The binder covered a stretch of strands and neighbouring loops on a sensory transduction regulator from Caballeronia, a surface where hydrophobic and aromatic side chains lay among acidic ones. All structures and changes in binding described here were computed, and none was checked by experiment.

Target sequence: MKKTWTEDEITLDCLATHIADSGLECVTETQQIVLHTHSGIGYLVSLERERKFVRFVTYLPAAKEAMRWRKRDFEHRLNSEVFMGSFWIDGEDDLVAEYLMSYRLGLIAGQFMAILHRYASMLEHVMASKNGEGLVAFGQTPQLTGDDDVCIANLRLLG

Starting binder, a 65-residue minibinder: DRLIKLALNAVGFVAPEAPRDPEEIKREGLEMILERNPDLTPEQRAEVRRIHDRNAPIVLRQLAQ

The binder's first and third helices supplied its initial contacts. The first variant swapped N to F at position 9 and R to Q at position 36. In helix 1, N9 had hydrogen-bonded to the backbone of target G42 and Y59 and touched F138; R36, in helix 2, had no lasting contact. Predicted binding improved, making this the current lead. The binder shifted, and F9 lay against target Y59, L60, P61 and D94. Burying a ring there plausibly outweighed the lost hydrogen bonds, although neither swap was tested alone.

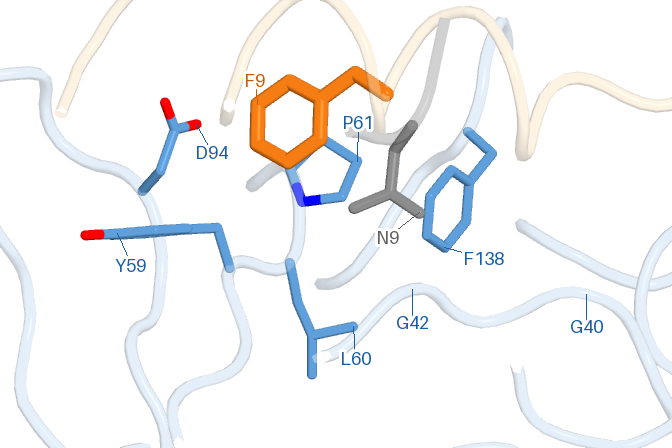
N to F at position 9 near target Y59, L60, P61 and D94, with the old side chain gray, the new one orange and target residues blue. Here and below, any dashes link polar atoms that lie close in one sampled model; only those that persist from model to model count as bonds in the text.

Next came E to R at position 17 and Q to R at position 62. E17 had no stable partner, while Q62, in helix 3, had bonded to the backbone of target T37. Predicted affinity fell. R62 kept that bond and also reached target H36 and H38, but the binder moved and its L8 left target G42. Extra contacts did not guarantee a better fit.

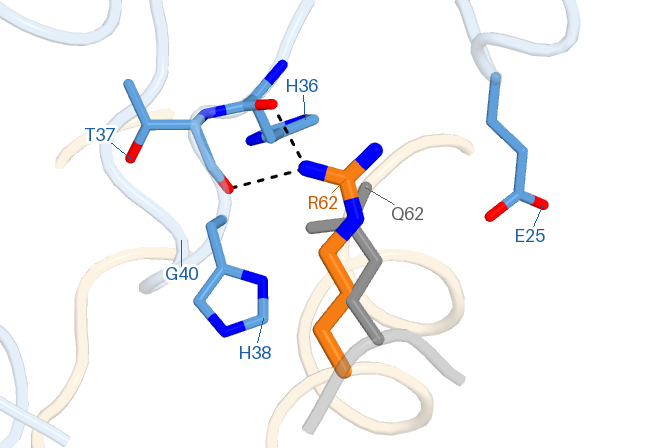
Q to R at position 62, beside target H36, T37 and H38.

L to A at position 8 was then paired with E to R at position 17. L8 had rested on target V34, G42 and L44. Predicted binding was greatly reduced. A8 made a backbone hydrogen bond to target H36, and R17 reached target Q143, but alanine was probably too small to cover the hydrophobic patch.

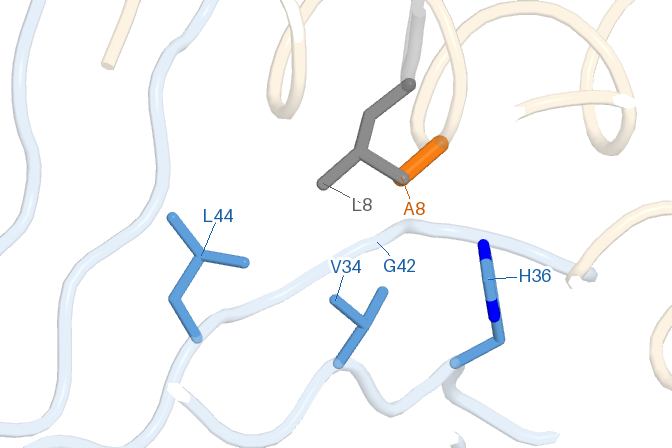
L to A at position 8, facing target V34, G42 and L44.

Another variant combined P to R at position 16, previously without a steady contact, and Q to R at position 62, the partner of target T37. The pair was predicted to impair binding. R16 only grazed target F138 and L158, while R62 again engaged target H36, T37 and H38 in a shifted pose. The longer side chain at 62 may have displaced the binder.

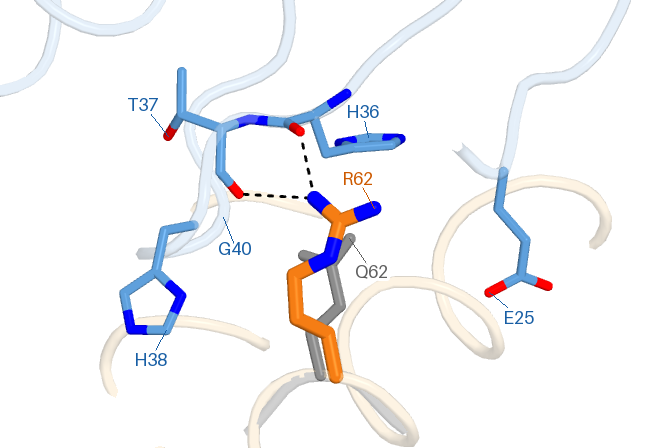
Q to R at position 62, with target H36, T37, H38 and G40.

E to R at position 17 was also tried with L to V at position 63, where leucine had brushed target S39. These swaps were expected to hurt binding. R17 skimmed target G139, and V63 skimmed target H38 and S39; such faint contacts offered no explanation.

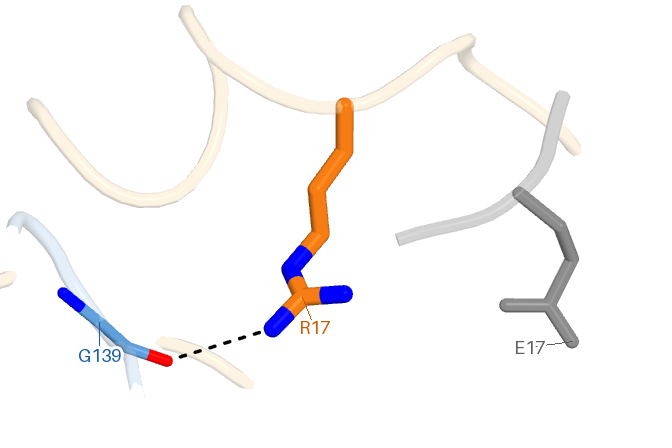
E to R at position 17 near target G139, with the old binder overlaid on the new pose.

The following variant changed L to R at position 8 and A to I at position 15. L8 had covered target V34, G42 and L44, whereas A15 had scarcely reached target R156. Predicted affinity fell steeply, and the binder could not be placed reliably. Putting a charge against a hydrophobic patch was a likely cause, though the bulkier isoleucine may have contributed.

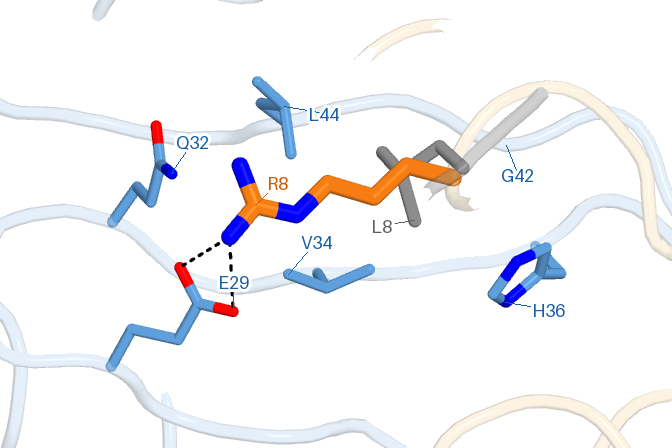
L to R at position 8, with target V34, H36 and L44.

F to Y at position 13 came with E to R at position 35. F13 had leaned on target G139, and E35 had no regular contact. Predicted affinity rose, and both swaps joined the current lead. Y13 settled against target M127 and F138, while R35 stayed unengaged. Tyrosine may have suited this spot by combining aromatic packing with a polar tip, but the charge reversal at 35 could also have helped against an acidic target.

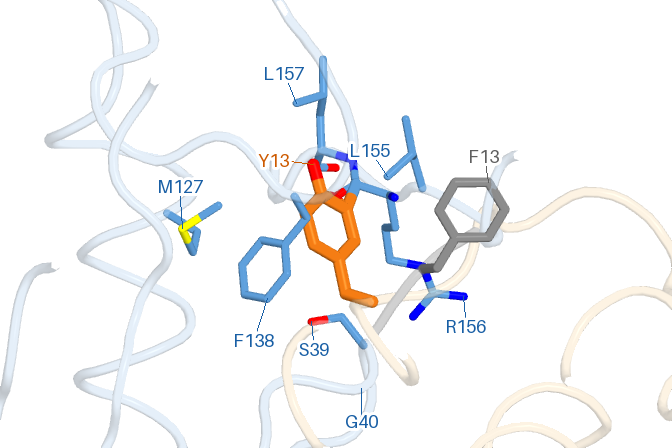
F to Y at position 13 near target M127 and F138, with the old binder overlaid on the new pose.

The next swaps were D to N at position 1 and I to V at position 58. D1 had lightly touched target Q32 and Y59, and I58 had lain against target E25. Predicted binding was reduced. The pose moved, yet both new residues kept the same neighbours, leaving the cause unclear.

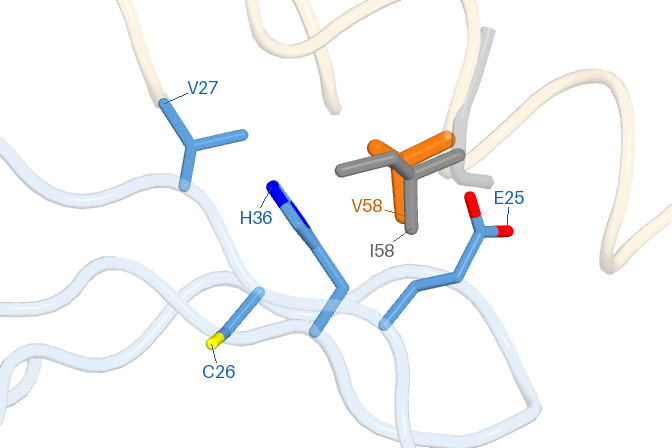
I to V at position 58, beside target E25 and V27.

Y to H at position 13 accompanied N to Y at position 55. Y13 had contacted target M127 and F138; N55 had nestled among target V27, V34 and H36, hydrogen-bonding to the histidine. Together they were predicted to impair binding. H13 made only glancing contacts, and Y55 lost both target V27 and the hydrogen bond. New bonds from binder Q62 apparently could not compensate.

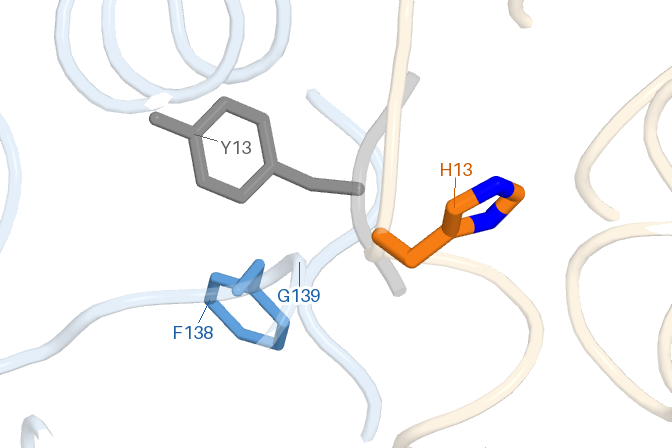
Y to H at position 13 near target F138 and G139, with the old binder overlaid on the new pose.

P to R at position 16 was then combined with L to V at position 63. P16 had lacked a steady partner, and L63 had brushed target H38 and S39. Predicted binding improved, and this variant became the current lead. Neither new side chain made firm contact, but the binder shifted so that A15 met target G40 and Q62 bonded to the backbone of target H36. The benefit therefore seemed indirect. Both swaps had appeared in losing variants, a reminder that a pair's result need not apply to each member.

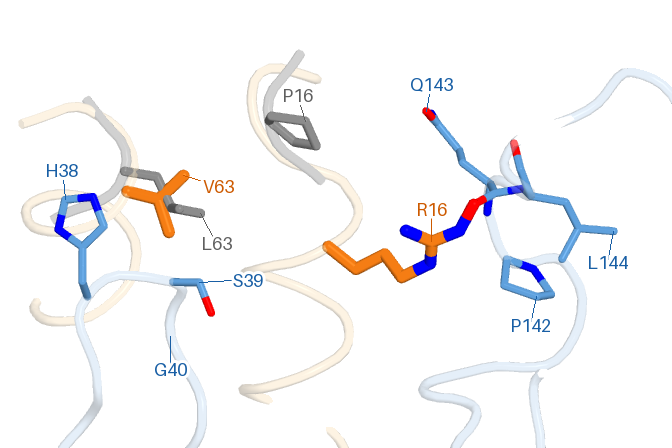
P to R at position 16 and L to V at position 63, with target H38, S39, G40 and Q143 and the old binder overlaid on the new pose.

In helix 3, V to A at position 59 was tried with R to V at position 61. V59 had sat against target H36 and G40, and R61 had formed a salt bridge with target E25. Predicted affinity dropped sharply. A59 retained only target H36, V61 held nothing, and binder N55 lost its hydrogen bond. Thinner packing and the missing charge pair probably loosened this helix.

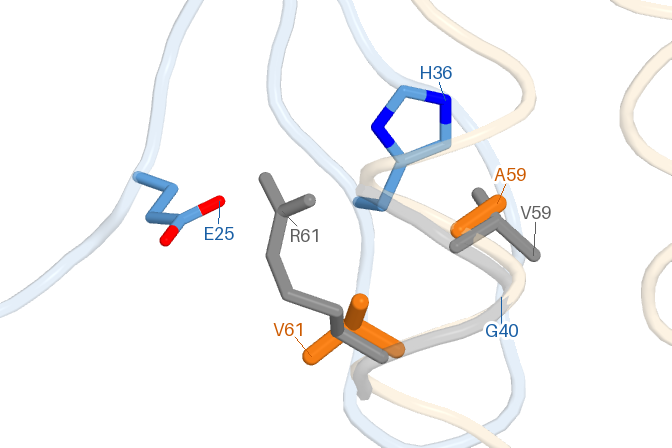
V to A at position 59 and R to V at position 61, with target E25, H36 and G40.

Another variant swapped K to R at position 5 and V to Q at position 59. K5 had touched target Y59 and formed salt bridges with D90, E92 and D94; V59 had contacted target H36 and G40. The combination was expected to hurt binding badly. No dependable bound arrangement emerged, so any reason was tentative: arginine might have fitted the acidic cluster poorly despite its charge, or glutamine might have been too long and polar.

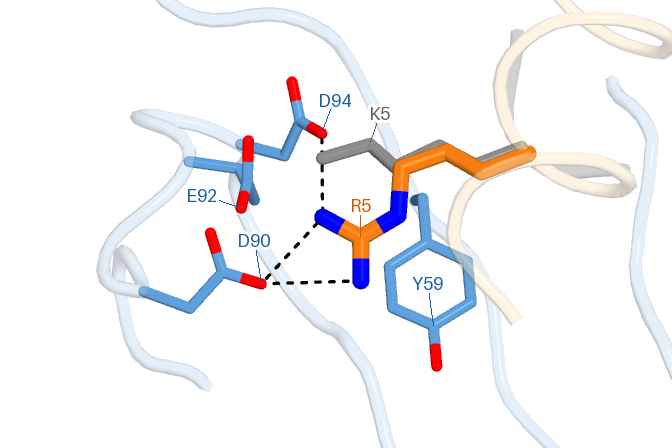
K to R at position 5, among target Y59, D90, E92 and D94.

R to I at position 16 went with N to L at position 55. R16 had been unengaged, while N55 had touched target V27 and V34 and bonded to H36. Predicted binding was much reduced. I16 found target F138, but L55 kept only its packing against target V34 and H36. As with tyrosine at 55, the loss suggested that a small hydrogen-bonding side chain suited the site.

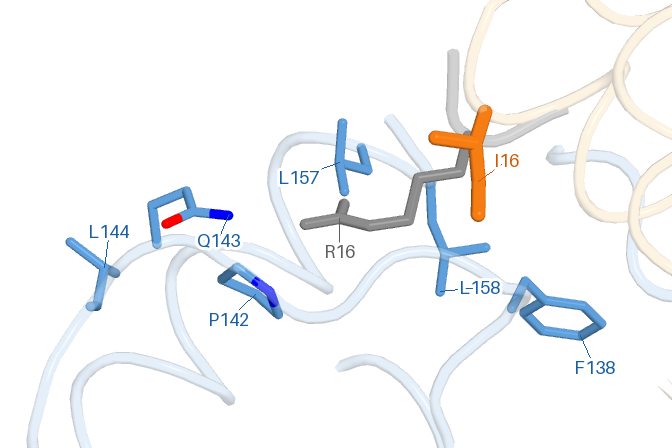
R to I at position 16, near target F138, P142 and L144.

F to Q at position 9 was coupled with V to I at position 11. F9 had covered target Y59, L60, P61 and D94, and V11 had grazed target H36. A large fall in predicted affinity followed. Q9 kept target P61 and hydrogen-bonded to D94 but gave up Y59 and L60, while I11 remained peripheral. Like the original asparagine, glutamine seemed a poor substitute for a ring.

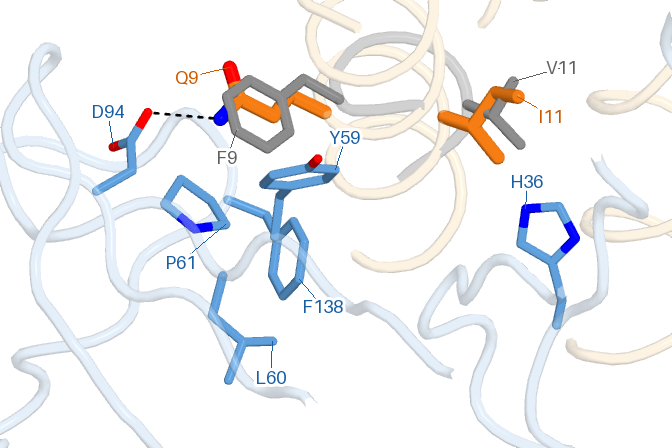
F to Q at position 9 and V to I at position 11, with target H36, Y59, P61 and D94.

Also in helix 1, I to S at position 4 was joined by A to P at position 15. I4 had rested against target Q32 and L44, and A15 against target G40. The swaps were predicted to impair binding severely. Neither replacement held a contact, and binder L8, R54 and N55 each lost an interaction. Serine probably lacked the necessary hydrophobic bulk, and proline may have distorted the helix.

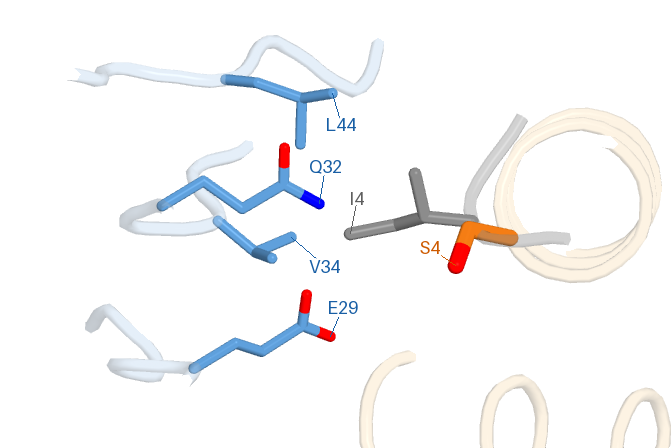
I to S at position 4, beside target Q32 and L44.

Q to N at position 36 was tested with R to M at position 61. Q36 had just reached target K64, and R61 had paired with target E25. Predicted binding was strongly reduced. Neither new residue engaged the target, and binder N55 and Q62 lost hydrogen bonds to target H36. As with valine at 61, the missing salt bridge was a plausible cause.

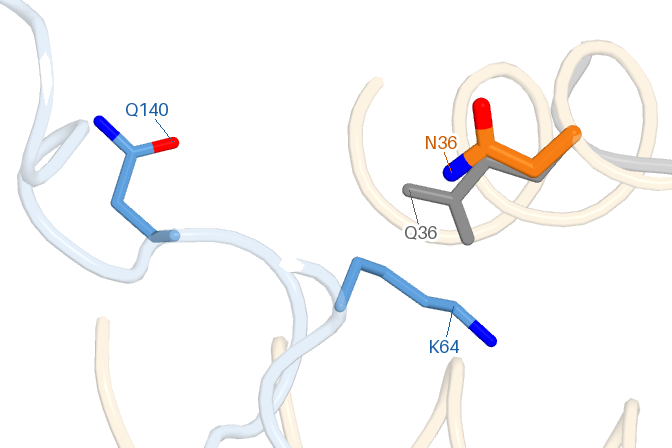
Q to N at position 36, near target K64 and Q140.

The best design overall carried F9, Y13, R16, R35, Q36 and V63, with a confidently modelled interface and predicted binding far better than at the start.

Final sequence: DRLIKLALFAVGYVAREAPRDPEEIKREGLEMILRQNPDLTPEQRAEVRRIHDRNAPIVLRQVAQ

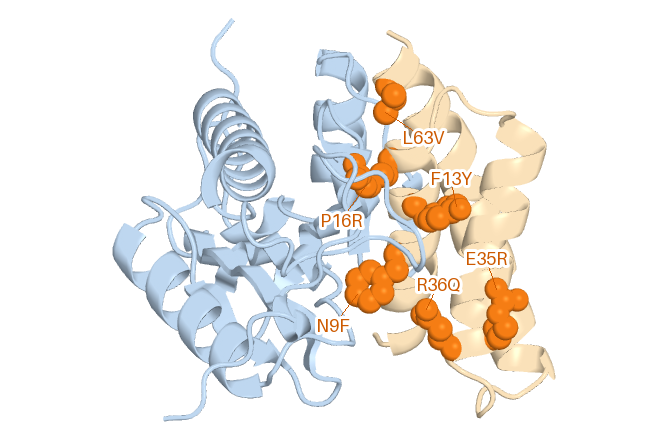
The final complex, with the target pale blue, the binder pale orange and side chains that differ from the start as orange spheres.

Because swaps came in pairs, preferences at single positions remained inferences. In helix 1, the predictions favored sizeable aliphatic residues at 4 and 8 around target L44, lysine at 5 for target D90, E92 and D94, and phenylalanine at 9 against target Y59, L60 and P61. Tyrosine at 13 and a small alanine at 15 completed that face.

In helix 3, they favored asparagine at 55, valine at 59 and glutamine at 62 around target H36, along with isoleucine at 58 and arginine at 61 beside target E25. The arginines at 50 and 54, never varied, paired with target E29. The predictions argued against shrinking the hydrophobic anchors or making them polar, removing the charge at 61, or trading the hydrogen bond at 55 for bulk.